The surface this binder covered, on a bacterial CBS domain-containing protein, was mostly helical, with a few loop and strand residues mixed in and both greasy and charged side chains on show. The binder was a 77-residue helical minibinder. Every structure and outcome below came from computation, and nothing was tested at the bench.

Target sequence: MTLASLLRTGSPIVSIGPDATVFEAIGRMVEHNVGSILVTEGDALRGIFTERDYLRRIALEGRTSRETAVRDVMTADLITVSPEDSVDGCLATMTERKIRHLPVLRDGELLGVVSIGDLVRARLEEARGEVEGLKHFVTGGYPG

Starting binder: SRLRRAVRDLARDIVREARRLGVREEELEEIRESLAALDASAVGDEEKLMFLAVFWASNLGGSDSRPVERAKRVLRE

Each step put mutations into the incumbent, meaning the best binder so far, and was judged against it. Mutations always came in groups, so no single one could be assigned the credit or blame with certainty.

The first step was E47→R/V68→A, and the modelled variant was seemingly a much weaker binder. Binder E47, in the third helix, had hydrogen-bonded to target Y54 and S65, while binder V68 only grazed target N33. No reliable pose emerged, but replacing a hydrogen-bond acceptor with a long, positive donor looked the likelier culprit.

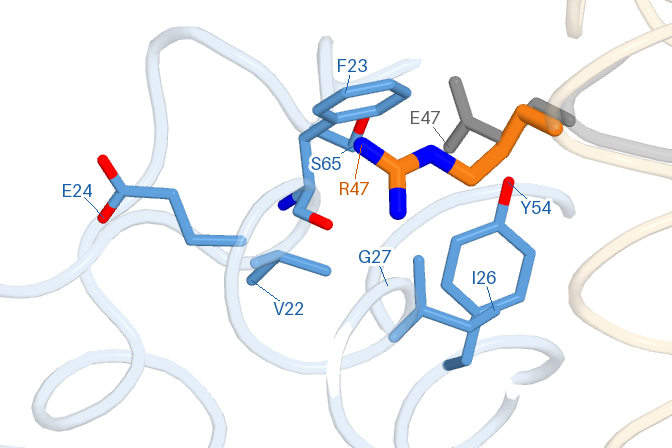
E47→R laid onto the earlier pose near target F23, Y54 and S65, with the old side chain gray, the new one orange and target residues blue. Each close-up shows one of several predicted models, with close polar atoms joined by dashes; the text counts only contacts that most of the models share.

Next came E27→S/E47→T, and my read of the prediction was a large loss in affinity. The complex again could not be placed with confidence. Binder E27 had no lasting target contact to lose, so I suspected threonine was too short to stand in for E47 at target Y54 and S65.

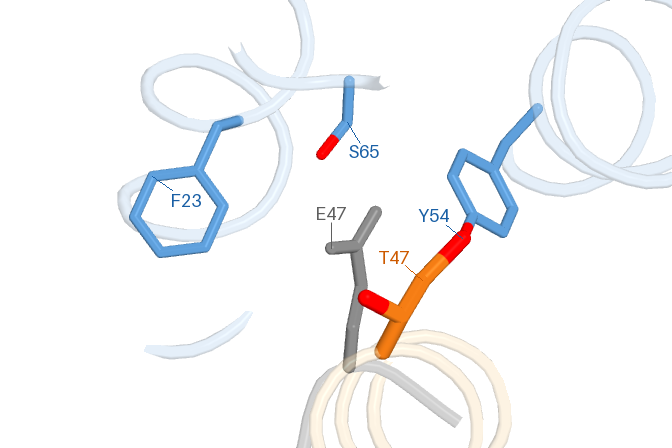
E47→T beside target F23, Y54 and S65.

For E27→L/V43→N, the computed effect on binding was strongly unfavorable. Binder V43 had rested against target A59 from a loop, and polar asparagine may have been a poor partner for that methyl group. Without a trustworthy pose, the leucine's role stayed unclear.

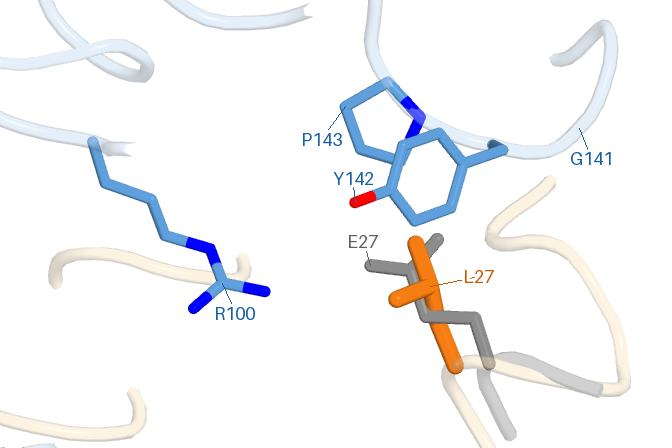
E27→L laid onto the earlier pose, with target R100, Y142 and P143.

In this binder, L38→V/F55→K/S58→H reduced predicted binding. The new lysine formed a salt bridge with target E51, but histidine merely leaned on target E51 and H101 where serine had hydrogen-bonded to them. Valine kept only a light touch on target L55, and binder F51 lost its packing there. Apparently the salt bridge did not cover those costs.

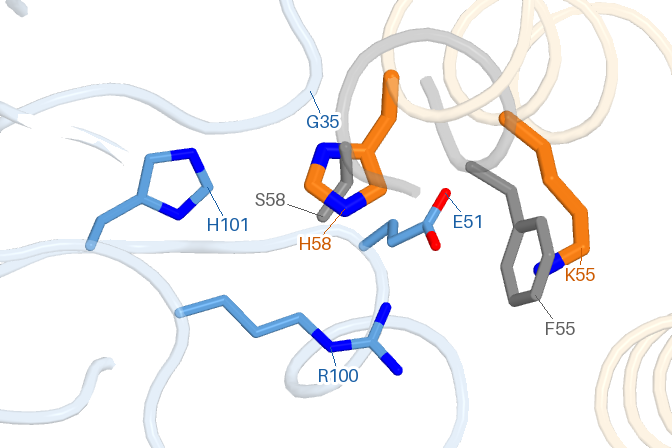
S58→H and F55→K among target G35, E51, R100 and H101.

Relative to the incumbent, V54→L/K72→M seemed to disfavor the modelled complex. The pose shifted, with leucine reaching target I26 and Y54 but leaving V30 and G35. Methionine still lay against target V30, yet lacked lysine's amino group for hydrogen bonding to the V30 backbone and N33. That polar loss was one plausible cause.

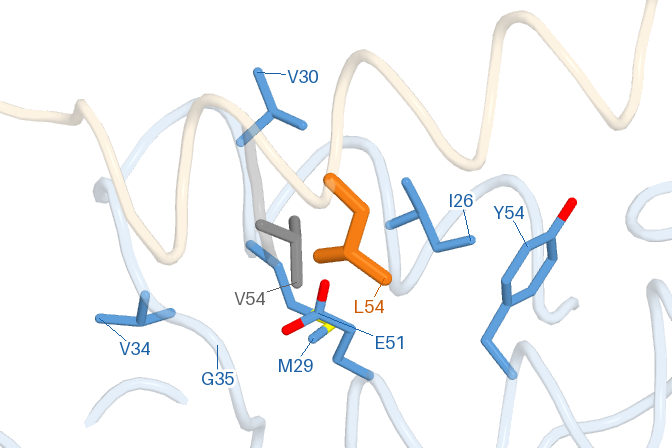
V54→L with target I26, M29, V30, E51 and Y54.

The L38→A/S58→R/N59→F variant was seemingly a far weaker binder in the model. Arginine paired with target E51 but also brought its positive charge close to target R100. Phenylalanine gave up asparagine's hydrogen bonds to those same residues and found no stable partner, while alanine only brushed target L55. Repulsion and lost hydrogen bonds could both have contributed.

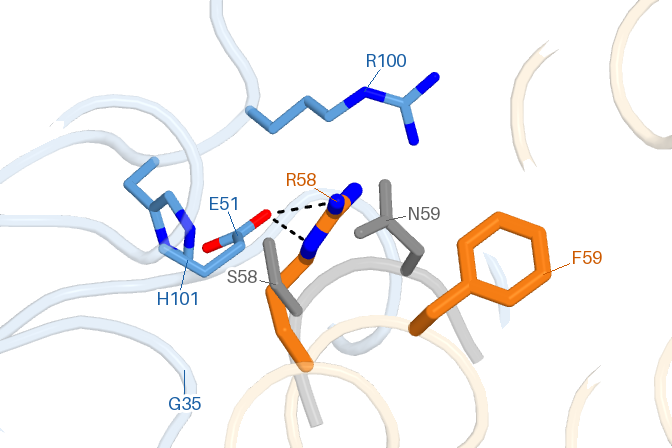
S58→R and N59→F near target E51, R100 and H101.

My read on E46→Q/A57→V/K72→L was a steep drop in predicted affinity. Binder E46 had hardly engaged target R66 anyway. Valine kept alanine's contact with target V34 but not N33, and leucine shed lysine's hydrogen bonds. The binder also moved, separating its S58 from target H101, so the damage may have spread beyond the mutated sites.

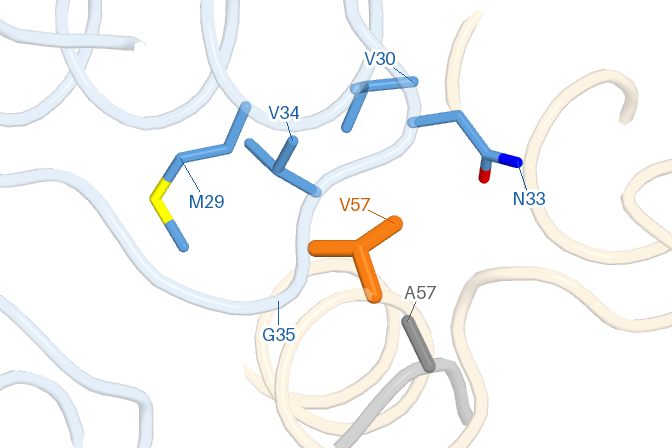
A57→V beside target V30, N33 and V34.

With F51→Y/V54→M, the computed effect on binding was favorable. Tyrosine preserved the ring's packing against target E51, Y54 and L55, and its hydroxyl added a hydrogen bond to E51, although binder S58 and N59 lost theirs to that residue. Methionine settled against target I26 and M29, where a long, flexible hydrophobic chain plausibly fitted well. Both mutations went forward in the new incumbent.

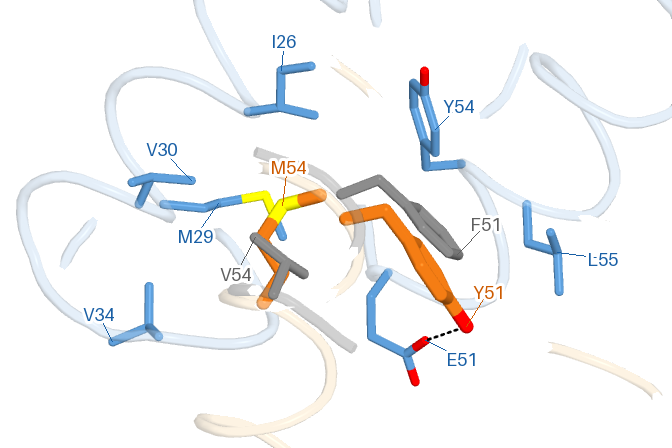
F51→Y and V54→M with target I26, M29, E51, Y54 and L55.

On that background, F55→Y/G62→W did not appreciably alter predicted binding. Tyrosine stayed as loosely engaged with target E51 and R100 as phenylalanine had been. Tryptophan spread over target G117, R121 and L124, but glycine's backbone hydrogen bond to R121 disappeared. It may have been an even trade, and the incumbent stayed.

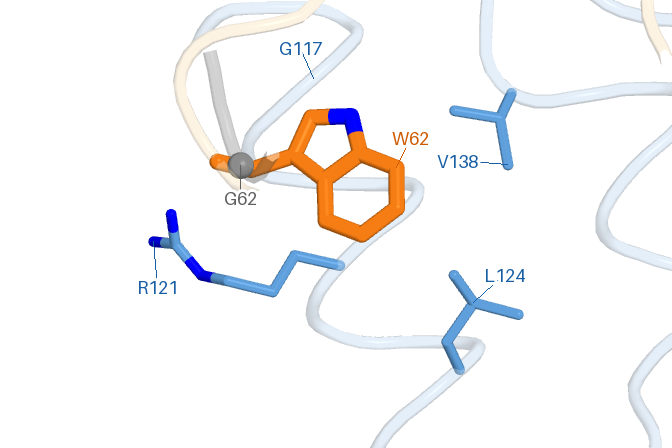
G62→W near target G117, R121 and L124.

Compared with the incumbent, Y51→N/S58→R/S63→D seemed to heavily disfavor the computed complex. No dependable pose was found. The mutations removed the binder's ring from target Y54 and L55, along with the serines that had hydrogen-bonded to target H101 and R121. Aspartate might have suited R121, but arginine beside target R100 was already suspect.

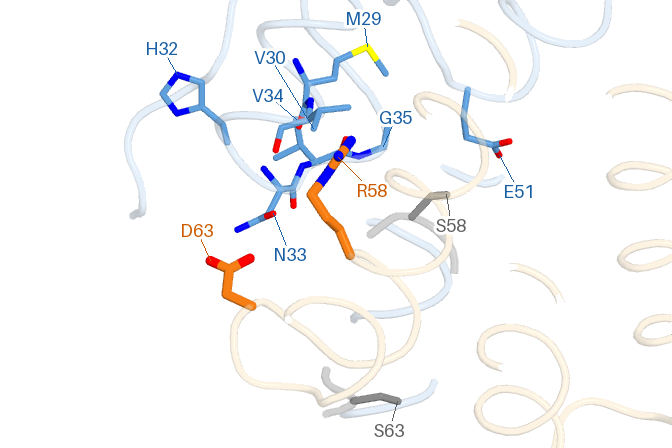
S58→R and S63→D laid onto the earlier pose, with target N33, V34, G35 and E51.

Modelled with the target, the Y51→T/M54→R variant was seemingly a much poorer binder. Its placement was too uncertain to read. Presumably threonine could not cover target Y54 and L55 as the ring had, and arginine brought a charge to the greasy patch at target I26 and M29.

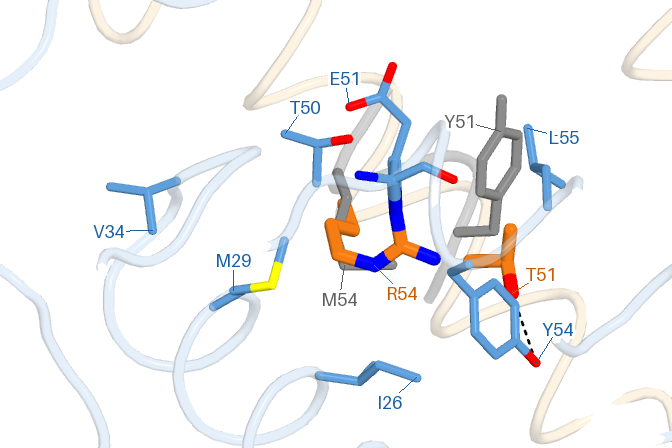
Y51→T and M54→R among target I26, M29, E51, Y54 and L55.

For E27→V/N59→Y/G61→P, I read the prediction as a probable gain in affinity. Binder N59 had by then only fleeting contacts, whereas tyrosine packed against target R100 and I116. Proline, replacing a disengaged glycine, sat on target G117 and D118 and made a backbone hydrogen bond to R121, perhaps also stiffening the loop. Valine just grazed target V120, and binder E30 gained a salt bridge with target R100. This variant became the incumbent.

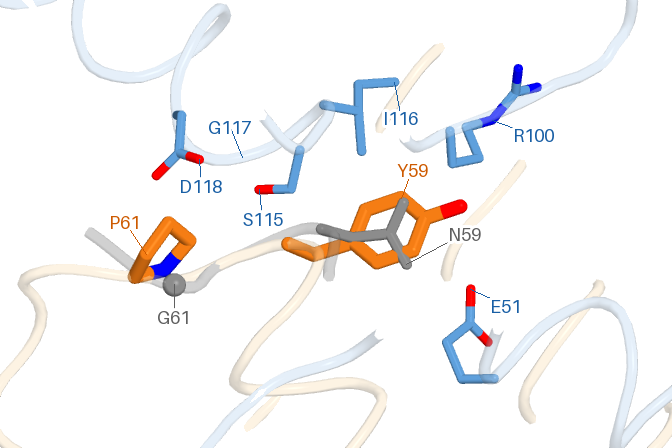
N59→Y and G61→P with target R100, I116, G117 and D118.

The computed effect of S58→E/K72→R on binding was essentially nil. Glutamate maintained the hydrogen bond to target H101, and arginine those to the backbone of target V30 and E31, though not to N33. The pose shifted, costing binder E30 its salt bridge while binder Y59 gained a hydrogen bond to target E51. Retaining the main polar partners probably explained the tolerance, but neither mutation was kept.

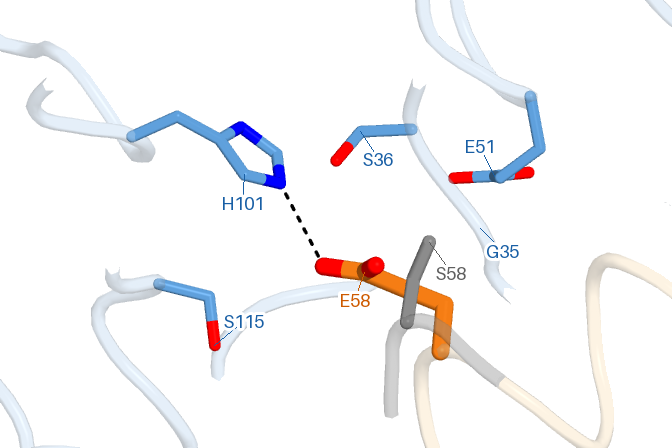
S58→E beside target G35, E51, H101 and S115.

In this binder, A53→W/S58→H/P61→R sharply reduced predicted binding. No credible pose remained. Binder A53 had sat against target V30, where tryptophan may not have fitted. Histidine could have disturbed serine's hold on target H101, and arginine replaced proline right beside positively charged target R121.

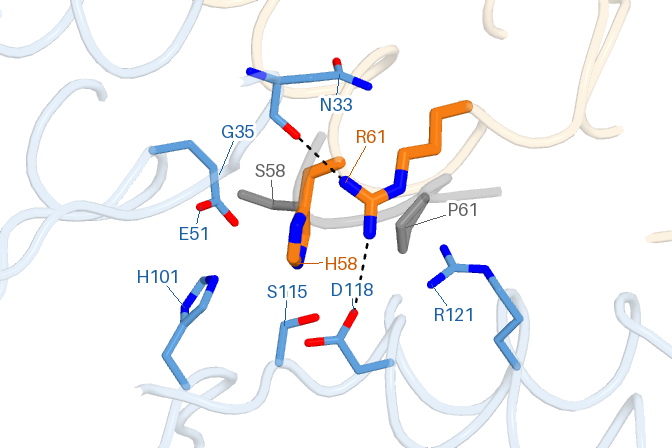
S58→H and P61→R with target H101, S115, D118 and R121.

Against the incumbent, M54→L/P61→G seemed to disfavor complex formation in the model. Leucine kept target I26 and M29 and added V30 and E51, so a shortage of contacts there was no explanation. Glycine retained the backbone hydrogen bond to target R121 but lost proline's packing on G117 and D118. That loss, or a floppier loop, could have been responsible, though leucine at binder position 54 had also featured in an earlier setback.

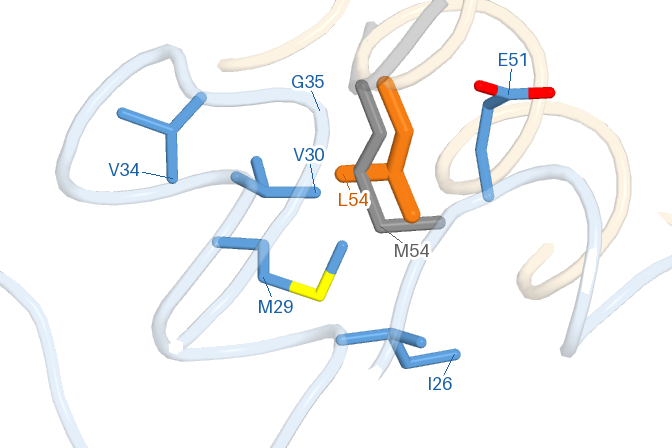
M54→L among target I26, M29, V30 and E51.

The E47→D/L60→V variant was seemingly a weaker binder when modelled. Aspartate kept the charge but scarcely reached target Y54, giving up glutamate's hydrogen bonds to Y54 and S65 and its packing on F23 and I26. Binder L60 had only skimmed target R121, and valine lost even that. I inferred that position 47 needed glutamate's length as well as its carboxylate.

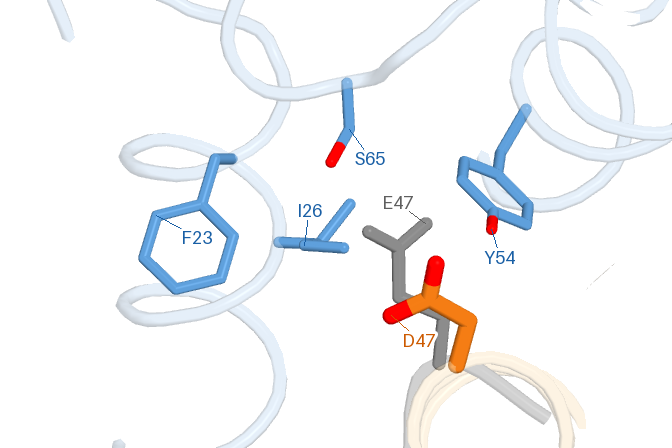
E47→D with target F23, I26, Y54 and S65.

My take on L38→T/K72→F was a major loss in predicted affinity. The model offered no convincing pose. Binder L38 had packed on target L55, which the smaller, polar threonine would likely do poorly. Phenylalanine could not supply lysine's hydrogen bonds to target N33 or the backbone of V30 and E31.

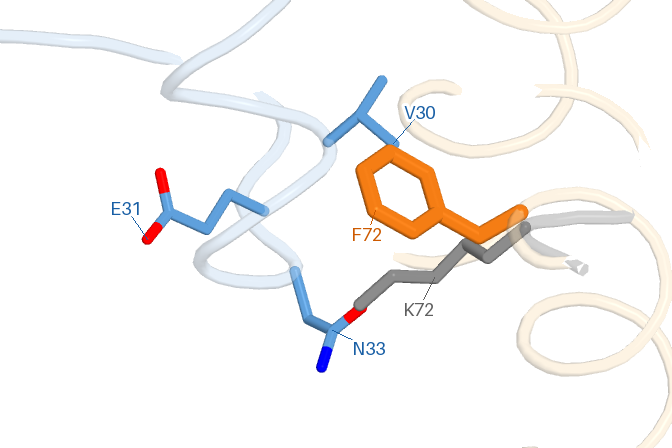
K72→F laid onto the earlier pose beside target V30, E31 and N33.

For E30→R/F55→L/S63→I, the computed effect on binding was about neutral. Arginine gave up the salt bridge with target R100, isoleucine dropped serine's hydrogen bond to target R121, and leucine stayed peripheral near target E51. Binder S34 picked up a hydrogen bond to target R100, so either new contacts compensated or the lost ones mattered little. The incumbent stayed.

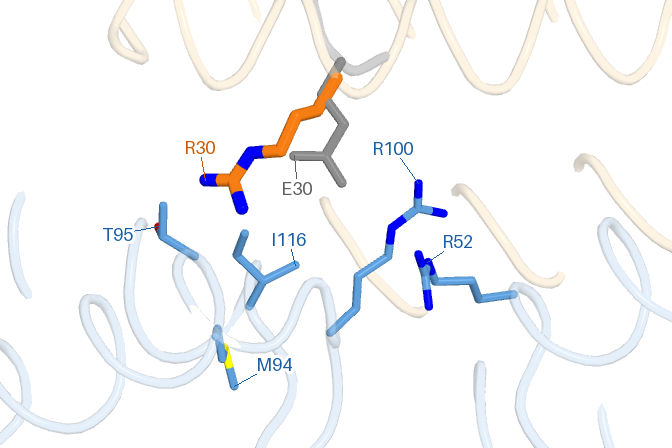
E30→R near target M94, T95, R100 and I116.

The best design overall therefore carried E27→V/F51→Y/V54→M/N59→Y/G61→P. It was predicted to bind far better than the start, with a confidently modelled interface.

Final binder: SRLRRAVRDLARDIVREARRLGVREEVLEEIRESLAALDASAVGDEEKLMYLAMFWASYLPGSDSRPVERAKRVLRE

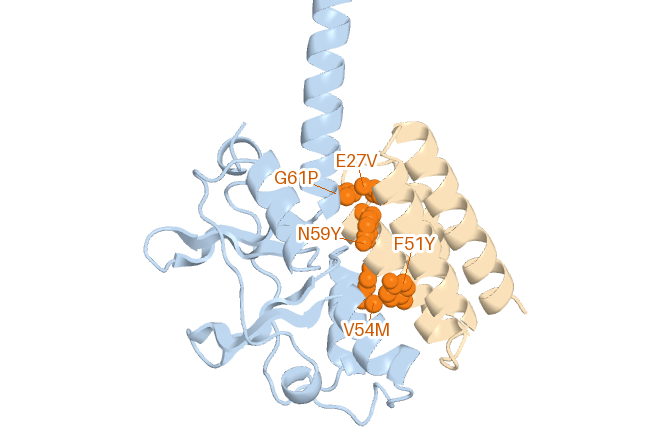
The whole final complex, with the target pale blue, the binder pale orange and side chains that differ from the start as orange spheres.

On this target, the predictions favored an interface built around the binder's third helix. That meant glutamate at binder position 47 to reach target Y54 and S65, tyrosine at 51 to cover target Y54 and L55 while hydrogen-bonding to E51, and methionines at 50 and 54 against the patch of target F23, I26, M29 and V30. Further along, they favored serine or glutamate at binder position 58 for target H101, tyrosine at 59 against target R100 and I116, and proline at 61 against target G117 and D118.

Around that core, the models favored lysine or arginine at binder position 72 for the backbone of target V30 and E31, hydrophobic residues at 38 and 43 for target L55 and A59, and alanines at 53 and 57. Binder positions 30, 55, 62 and 63 looked more forgiving. With the caveat that all were tested alongside other mutations, the changes to avoid were shortening or reversing the charge at 47, removing the ring at 51, putting arginine at 54, histidine or arginine at 58, or a hydrophobic side chain at 72.